Interviewer: Let's start with the two chains. The target is a SUKH-3 immunity protein from a toxin-antitoxin system in Actinomycetes, possibly just one domain of it.
Target: MPDDILAAWPLAPASEADWLADLAQDDGLTGYEAPGRPDAAWVLGGMYERGEAAEDSLNHEQSRDEHPGPGWQRLRWAELAARIGDPVVPQGLYPCYHCFPSAKEAEIRPGSIEWPAEGSLDRPTWDQLIRFLTEHSPQGTDTPCLAYYNPIIARDFEIGRVRFGRLGDAQSLFDNPEIWYTPSNLWAADHSWVVCTDYDLWGTKVCGPHSLVEALLTDPELEAVRLPWTS
The starting binder is a nanobody, numbered straight along its chain rather than by an antibody scheme.
Starting binder: EVQLVESGGGLVQPGGSLRLSCTASGMVERIRIMGWYRQAPGNQRELAATIRFTDRTDYADSVKGRFTISRDKNTVYLQMNSLKPEDTAVYYCHLLGLSPTLTAEEYWGQGTQVTVSS

Backbone model:
């Protein structure tokens, strides 16, 4: 056989989907609930604001975000919220394209904000999240993990199956040139934590140990809010 | 097993309106996208409108402002206003969802004829 596009993450037995499927509710709006994990947070998707000399975003029409290019600066959700009077995430909602309606109506120039990726982590967030998962998993880089790519995004039914690998190989889940988005779900095989970046989300739900969630909340590079969230 | 049951097609004069509906039976919990595609004689099937489980909608340029997609649980509707002869086509309900084991499932309706003629 030719090499698998995810050679470090071979297909897992179909039964490995059972745990994740049992978490799913008819509630694709907020990703999976994971009762029995001590803590949870939204890690808010990265967004950027165009400077005066910035060129057009390099990320236009990409399914996976990179930094949009020279002249674009990180824009925090809290900063935009304070600037325009919208909540960071409205009560009863989740991080998604409905957030910041006033900013979309008030944009002075078309394309002045590069909104968060939908259904995929951007590179800075992915790198930091994998680091924290590694630091807060007892087996570190040897931690057995499962990954699931939502096949609806890819329109590729082969990719929409659960894969098994180790946390130390997580970079191959991002750097694969045949896959333009990050896994919709990544979880530890012992179920101690689960990550959800579902289809239309502008953020990533992380359920897991309190120490992991505290690290996400206090990291100066990420922007996260603890669940349950009240705005 | 999911089955899609369509209704609401027919013959209408230009400028008229029709409302299509499509009900999905079976596994409702994991529906991700529902929508309407259309196929005129001699043409390829093309997207008309979709609605996601998040209620986000997308429309083909040719129908924007005239067609409105909406849903109520497992039923999707397409309100078609200001109909033109070029809207004449067979309209197919479409559903993308996930199986109980999280694999992709795709379903199509049988199609309902919409004819716009004077």
């Amino acid at each position: 056989m030719p090499d698998d596009i995810l050679a470090a993450w071979p297909l897992a037995p179909a039964s490995e989907a059972d745990w994740l499927a049992d978490l799913a509710q008819d509630d694709g709006l907020t990703g999976y609930e994971a009762p029995g994990r001590p803590d949870a947070a939204w890690v808010l998707g990265g967004m950027y604001e165009r400077g005066e000399a910035a060129e057009d975003s390099l990320n236009h029409e990409q399914s996976r975000d990179e930094h949009p290019g020279p002249g674009w600066q990180r824009l925090r959700w809290a900063e935009l919220a304070a600037r325009i009077g919208d909540p960071v995430v409205p009560q009863g909602l989740y991080p998604c394209y409905h957030c910041f309606p006033s900013a979309k109506e008030a944009e002075i120039r078309p394309g002045s904000i590069e909104w968060p990726a939908e259904g995929s982590l951007d590179r800075p967030t992915w790198d930091q999240l994998i680091r924290f998962l590694t630091e807060h998993s007892p087996q570190g880089t040897d931690t057995p993990c499962l990954a699931y790519y939502n096949p609806i995004i890819a329109r590729d039914f082969e990719i929409g199956r659960v894969r098994f690998g180790r946390l130390g190989d997580a970079q191959s889940l991002f750097d694969n040139p045949e896959i333009w988005y990050t896994p919709s779900n990544l979880w530890a095989a012992d179920h101690s934590w689960v990550v959800c970046t579902d289809y239309d989300l502008w953020g990533t739900k992380v359920c897991g140990p309190h120490s992991l969630v505290e690290a996400l909340l206090t990291d100066p590079e990420l922007e996260a809010v603890r669940l349950p969230w009240t705005s | 097993e999911v089955q899609l049951v369509e209704s609401g097609g027919g013959l209408v004069q230009p400028g008229g309106s029709l409302r299509l509906s499509c009900t999905a039976s079976g596994m409702v919990e994991r529906i991700r996208i529902m929508g309407w595609y259309r196929q005129a004689p001699g043409n390829q099937r093309e997207l008309a409108a979709t609605i996601r489980f998040t209620d986000r909608t997308d429309y083909a340029d040719s129908v924007k402002g005239r067609f409105t997609i909406s849903r109520d649980k497992n039923t999707v509707y397409l309100q078609m206003n200001s109909l033109k002869p070029e809207d004449t086509a067979v309209y197919y309900c479409h559903l993308l969802g996930l199986s109980p084991t999280l694999t992709a499932e795709e379903y199509w309706g049988q199609g309902t004829q919409v004819t716009v003629s004077s």
Where do they meet?

Designer: Every structure and every binding outcome here is computed by a prediction model; no assay has measured any of it. In the modelled complex, the binder's three loops cover two kinds of surface. One is charged and aromatic: the target's Glu118, Asp198 and Asp200, with Tyr97 and Tyr199 nearby. The binder's Arg52 and Arg56 form salt bridges there, to Asp200 and Glu118. The other is greasier: the target's Leu20, Ala21, Tyr148, Pro151, Ile152 and Phe157, which meet Leu96, Leu98, Leu102 and Ala104 of the binder's CDR3.

Interviewer: Suppose R30V/I33M were present, both in CDR1. Would this become a poorer binder of the target?

Designer: Arg30 hydrogen-bonds to the backbone of the target's Ala21, and Ile33 packs against its Ile152. The prediction says no, about as good as before, so the starting design remains the running best. Val30 now packs on Gly28, while Met33 only comes near Tyr199. New salt bridges from the binder's Arg32 to Asp198 and Arg52 to Glu118 may offset what is lost.

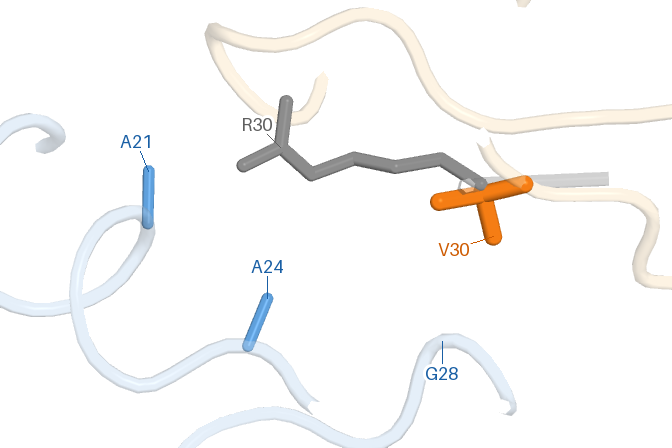
R30V beside the target's Ala21, Ala24 and Gly28, with the old side chain gray, the new one orange and the target's residues blue. Here and below, any dashes link polar atoms that lie close in one sampled model; the description keeps to bonds found in a majority of the models.

Interviewer: Describe the binding consequence of E29S, also in CDR1.

Designer: Glu29 sits near the target's Gln25 and Asp26 without a firm contact. Predicted consequence: improvement. The mutant becomes the running best, carrying Ser29. The serine is still only close to Asp26. Removing a negative charge from beside an aspartate probably eases some repulsion.

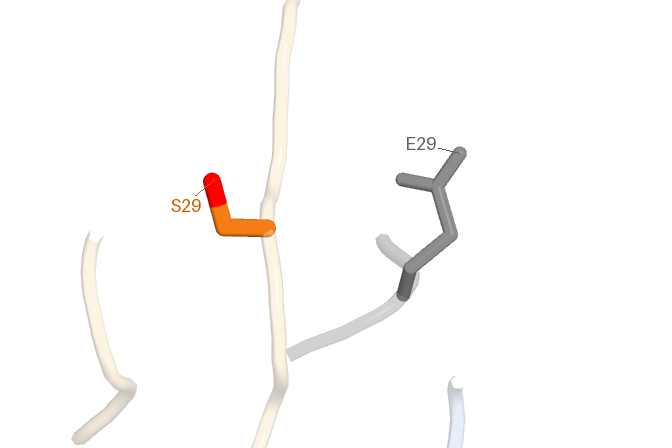
E29S, with the old binder laid onto the new pose and no target residue close enough to be drawn.

Interviewer: Does the binder bind the target better with R56E/L102M, one mutation in CDR2 and one in CDR3?

Designer: Arg56 packs on the target's Tyr97 and makes a salt bridge with Glu118. Leu102 packs on Leu20, Ala21, Thr30 and Tyr148, and its backbone hydrogen-bonds to Tyr148. The prediction is no, far worse, and the running best stands. The model no longer settles on a binding pose, so there are no new contacts to read. Glu56 would put a negative charge near Glu118, a likely problem, but the pair doesn't show how much Met102 matters.

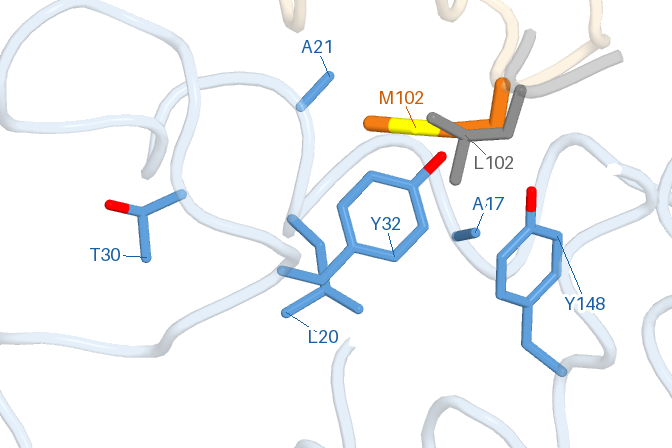
L102M near the target's Leu20, Ala21, Thr30 and Tyr148.

Interviewer: Classify R32H/R56Y as affinity-enhancing, affinity-reducing or neutral.

Designer: In the running best, Arg32 hydrogen-bonds to the backbone of the target's Gly28, packs on Gly28, Ile152 and Tyr199, and bridges to Asp198. Arg56 has its Tyr97 packing and Glu118 bridge. The mutant is predicted to be strongly affinity-reducing, so it is dropped. Again, no dependable pose emerges. Both mutations remove an arginine that faces an acid, and the lost charge pairing probably hurts, though the shares can't be separated.

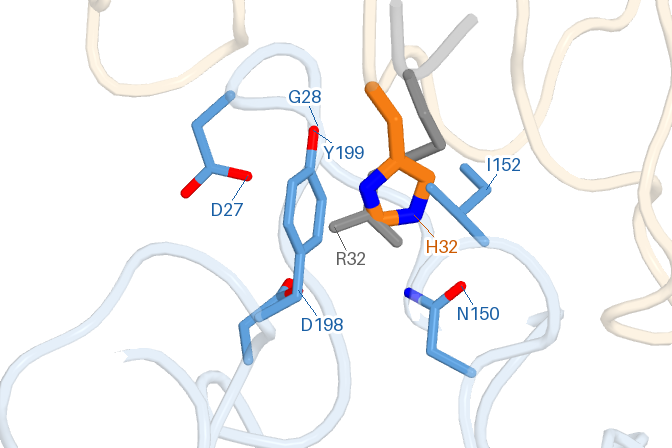
R32H near the target's Gly28, Ile152, Asp198 and Tyr199.

Interviewer: Suppose R56Y/E106I were present instead. Would the binder become a poorer one?

Designer: Arg56 is the residue just described; Glu106, in CDR3, has no steady contact with the target. Yes, a much poorer one, according to the prediction, and the running best is unchanged. The modelled pose is unreliable here too. Tyrosine is aromatic but can't replace arginine's positive charge opposite Glu118, which is a plausible reason, with Ile106's part unknown.

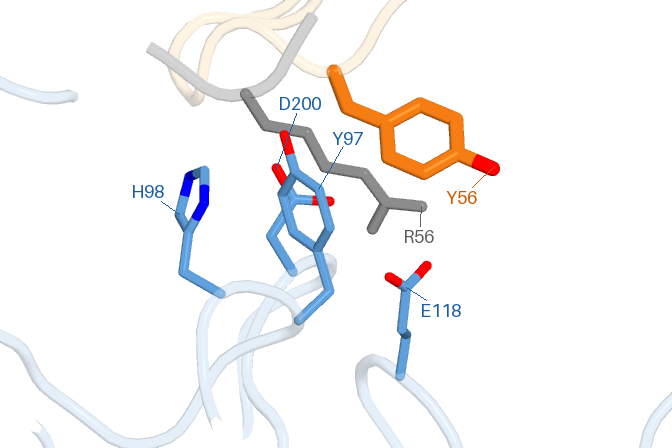
R56Y near the target's Tyr97, His98, Glu118 and Asp200.

Interviewer: G97R/P100D changes two CDR3 positions. What is the binding consequence?

Designer: Gly97 lies close to the target's Ile152 and Pro100 close to its Ala21, neither firmly. Improvement, the model predicts, and both mutations are carried forward. The new residues themselves still make only loose contacts: Arg97 near Ile152, Asp100 near Asp18 and Ala21. Elsewhere, Arg32 adds a salt bridge to Asp200, and Ile33 packs on Ile152 instead of Tyr199, while Arg30 loses its bond to Ala21. The extra charge pairing may help, but neither mutation can be credited alone.

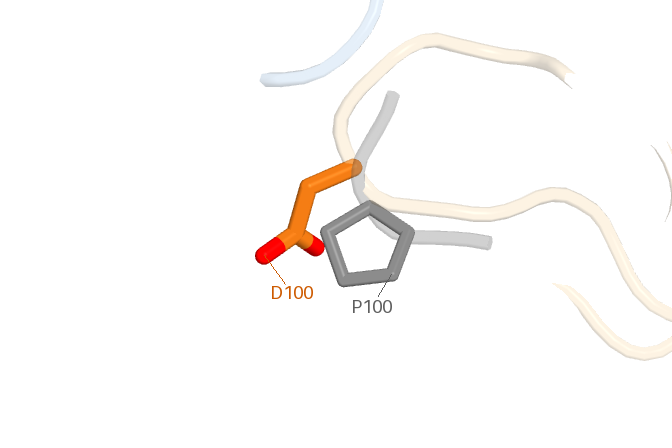
P100D in CDR3, with no target residue close enough to be drawn.

Interviewer: Does the binder bind better with R30G?

Designer: Arg30 now packs on the target's Ala24 and Gly28. No, about the same, on the model's estimate, so Arg30 stays in the running best. Gly30 has no side chain to pack, but its backbone hydrogen-bonds with the backbone of Asp26. That may compensate, and it suggests the arginine side chain isn't essential here.

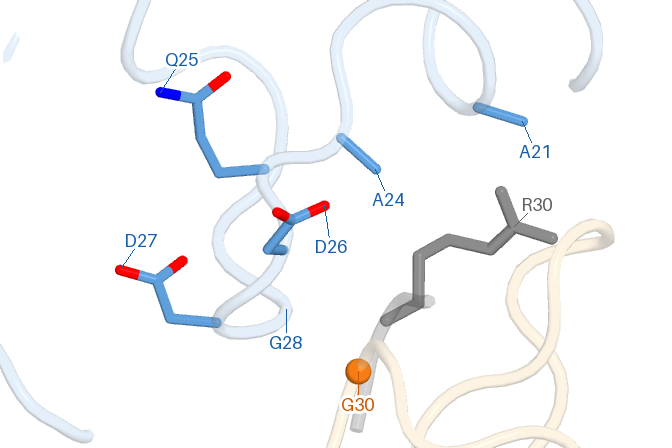
R30G near the target's Ala24, Asp26 and Gly28.

Interviewer: How would you classify D55N/R97Y: enhancing, reducing or neutral?

Designer: Asp55, in CDR2, is near the target's His98, and Arg97 is near Ile152. Neither holds on firmly. The mutant is classed as affinity-reducing by prediction, and it is not kept. Asn55 ends up near the target's Tyr97, and the binder's new Tyr97 has no steady partner. Such slight contact changes don't really explain the decline.

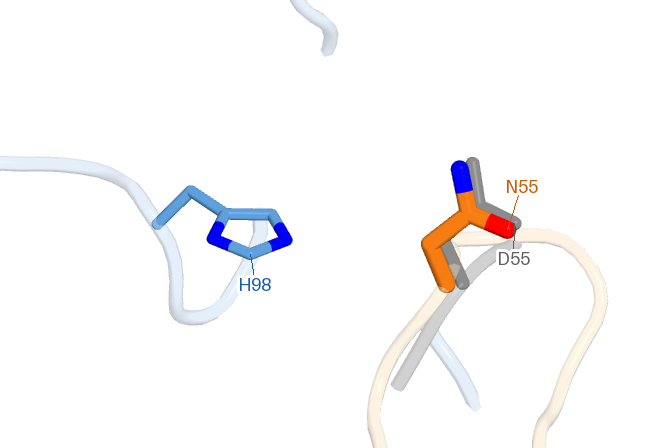
D55N near the target's His98.

Interviewer: Suppose D100R were present, on its own. Would that make a poorer binder?

Designer: Asp100 sits loosely by the target's Asp18 and Ala21. Yes, far poorer, the model predicts, and Asp100 remains. No trustworthy pose comes back. Arginine beside an aspartate might look attractive, so simple charge pairing doesn't account for this result, and neither do the contacts.

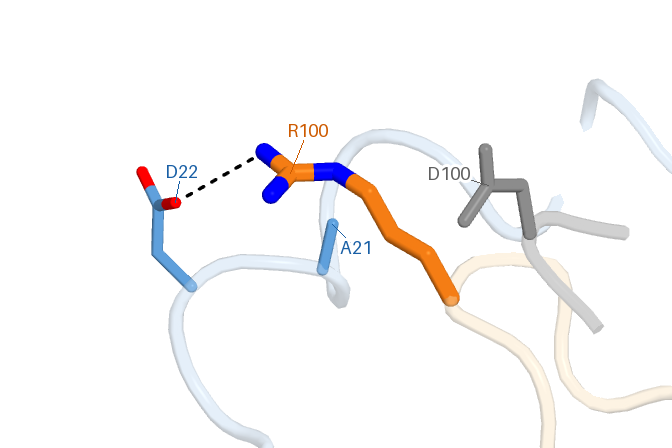
D100R near the target's Ala21 and Asp22.

Interviewer: One word again, for R32H/A104S?

Designer: Arg32 bridges to both Asp198 and Asp200, hydrogen-bonds to the backbone of Gly28, and packs on Gly28 and Ile152. Ala104 packs on Pro151 and Phe157. Decline, and a large one by prediction, so the running best holds. His32 finds no steady target contact, Ser104 keeps only Pro151, and Arg52 loses its bridge to Glu118. Histidine is smaller than arginine and mostly uncharged at neutral pH, which probably weakens the hold on the two aspartates. Ser104 may contribute as well.

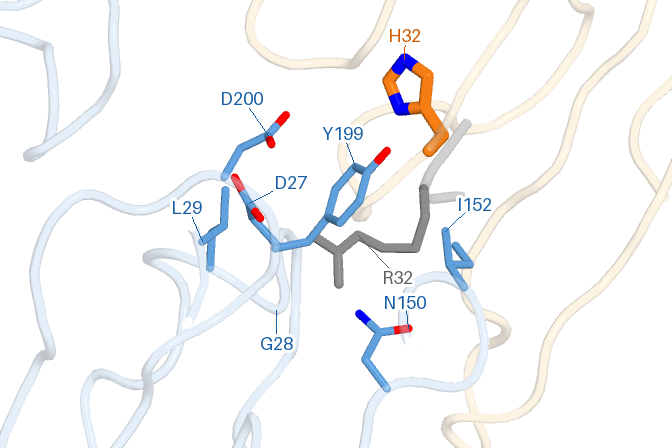
R32H near the target's Gly28, Ile152, Tyr199 and Asp200.

Interviewer: Does binding get better with R52H/T54K, both in CDR2?

Designer: Arg52 makes salt bridges to Glu118 and Asp200 and packs on Tyr199 and Asp200. Thr54 packs on Asp200. No, much worse, in the model's view, and neither mutation is kept. His52 retains only the Tyr199 packing. Lys54 does gain a salt bridge to Asp27 and packs on Tyr94, and Arg56 now bridges to Asp200. Those gains apparently don't make up for losing Arg52's two charge pairs.

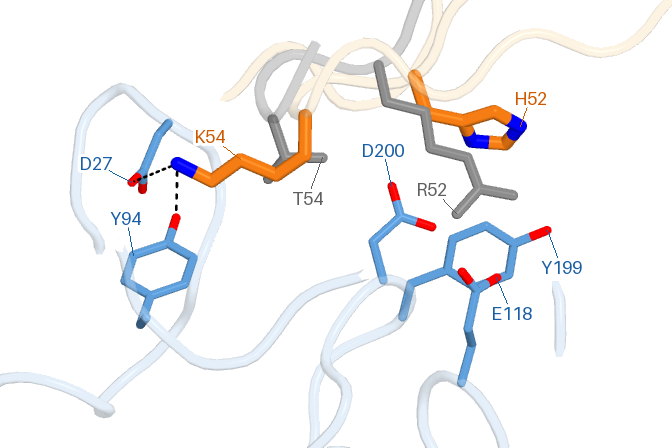
R52H and T54K near the target's Asp27, Tyr94, Glu118, Tyr199 and Asp200.

Interviewer: Classify R32Y/D100Q for me.

Designer: Arg32 has the contacts with Gly28, Ile152, Asp198 and Asp200 already described, and Asp100 is loosely placed by Asp18 and Ala21. Strongly affinity-reducing, as predicted, so it goes no further. The whole binder shifts on the target. Tyr32 merely approaches Tyr199, and Gln100 lies near Ala21, Asp27 and Gly28. An uncharged tyrosine can't form Arg32's salt bridges, a likely factor, although Gln100 is mixed in.

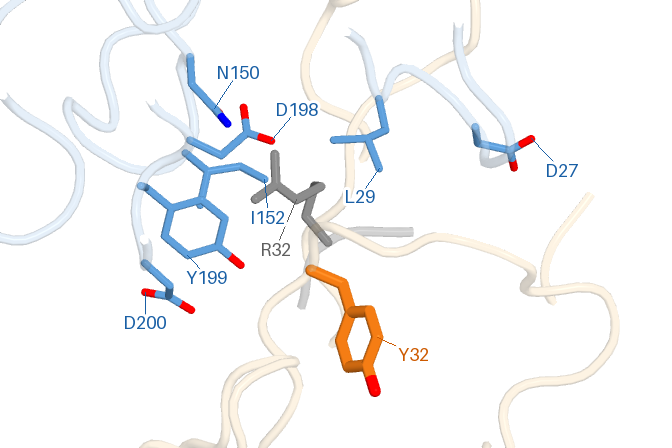
R32Y near the target's Ile152, Asp198, Tyr199 and Asp200.

Interviewer: Suppose position 32 kept a positive charge, as in R32K/T103Y. Would the binder become a poorer one?

Designer: Arg32 is in the same place, and Thr103, in CDR3, is only close to the target's Pro151, Gly160 and Arg161. Yes, a poorer one, the prediction says, so Arg32 and Thr103 stay. Lys32 keeps the Gly28 bond, the packing on Gly28 and Ile152, and the Asp198 bridge, and adds contacts with Tyr199. It loses the bridge to Asp200, which may be the cost. Tyr103 hydrogen-bonds to and packs on Arg161, without rescuing the pair.

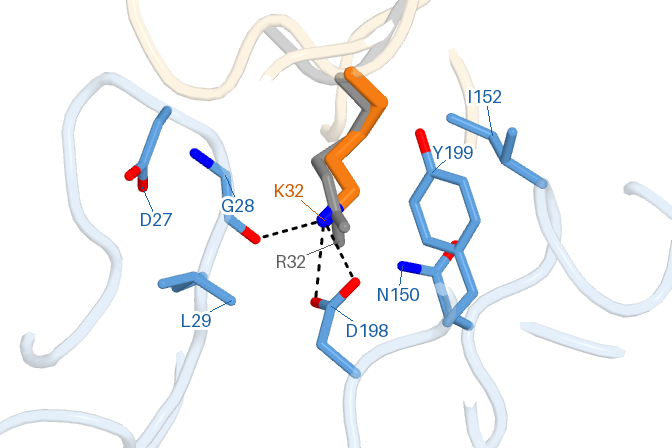
R32K near the target's Gly28, Ile152, Asp198 and Tyr199.

Interviewer: And R32T/R52W?

Designer: These are the two arginines that both reach Asp200; Arg32 also bridges to Asp198, and Arg52 to Glu118. Decline, again predicted to be large, and the running best is untouched. No pose can be relied on. Replacing two positive side chains with neutral ones beside three acids is a sufficient-looking reason, though not a proven one.

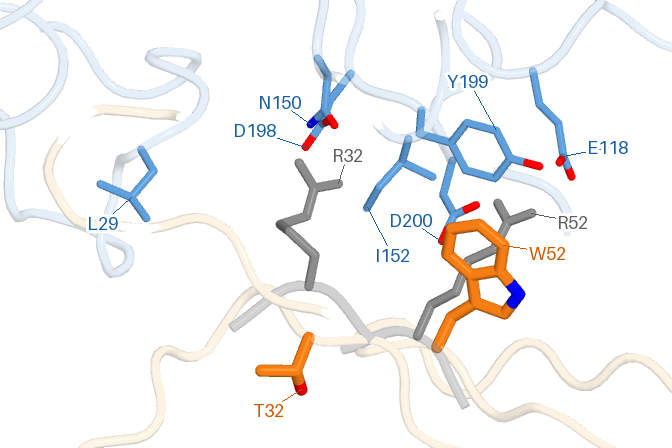
R32T and R52W near the target's Glu118, Asp198, Tyr199 and Asp200.

Interviewer: Does the binder do better with R30Q/T54L?

Designer: Arg30 packs on Ala24 and Gly28, and Thr54 on Asp200. Yes, better, by the model's reckoning, and both mutations join the running best. Gln30 packs on Gly28, and its backbone bonds with that of Asp26. Leu54 packs on the target's Cys96 and His98, and its backbone hydrogen-bonds to His98. Leucine's larger nonpolar side chain probably helps, but the pair leaves the credit shared.

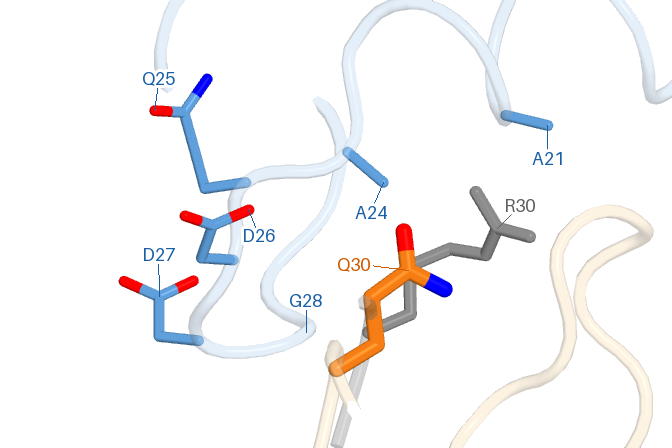
R30Q near the target's Ala24, Asp26 and Gly28.

Interviewer: Classify R97W, a single mutation.

Designer: Arg97 is close to Ile152 without gripping it. Affinity-reducing, by a large predicted margin, so Arg97 is retained. Trp97 has no steady target contact. Gln30 loses its bond to Asp26, Arg32 its packing on Leu29, and Ala104 its packing on Phe157. A bulky aromatic may fit poorly here, but the contacts only hint at why.

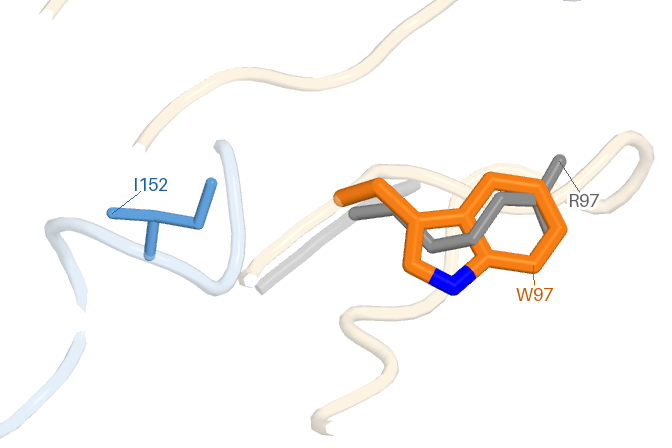
R97W near the target's Ile152.

Interviewer: So which design finishes on top?

Designer: The one carrying E29S, R30Q, T54L, G97R and P100D. It is predicted to be far better than the start, with a confidently modelled interface.
Final binder: EVQLVESGGGLVQPGGSLRLSCTASGMVSQIRIMGWYRQAPGNQRELAATIRFLDRTDYADSVKGRFTISRDKNTVYLQMNSLKPEDTAVYYCHLLRLSDTLTAEEYWGQGTQVTVSS

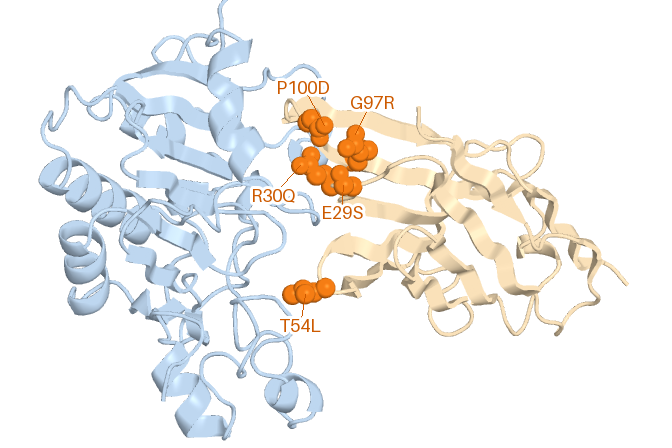
The whole final complex, target pale blue and binder pale orange, with side chains that differ from the start as orange spheres.

Interviewer: What does this target want from a binder?

Designer: Above all, the predictions favor arginine at positions 32, 52 and 56, facing the target's Asp198, Asp200 and Glu118. Every mutant that replaces one of them is predicted to be worse, usually by a lot. Even lysine at 32 falls short, though each replacement was paired with another mutation. Glutamate at 56 looks especially unwise beside Glu118.

In CDR3, they favor small or greasy side chains: Leu96 and Leu98 against Pro151 and Ile152, Leu102 against Leu20, Ala21 and Tyr148, and Ala104 against Pro151 and Phe157. That rests mostly on the modelled contacts, since 96 and 98 were never changed, and 102 and 104 only in pairs.

At the edges, serine is favored over glutamate at 29, a clean single comparison. Position 30 tolerates several side chains, even none. Leucine at 54 looks promising against Cys96 and His98, but it arrived with Gln30. Arginine at 97 and aspartate at 100 arrived together; the single mutants advise against tryptophan at 97 and arginine at 100, for reasons the contacts leave open. So the predictions favor keeping the arginines and the greasy CDR3 patch, and adjusting the rim with care, because a residue with few contacts can still matter.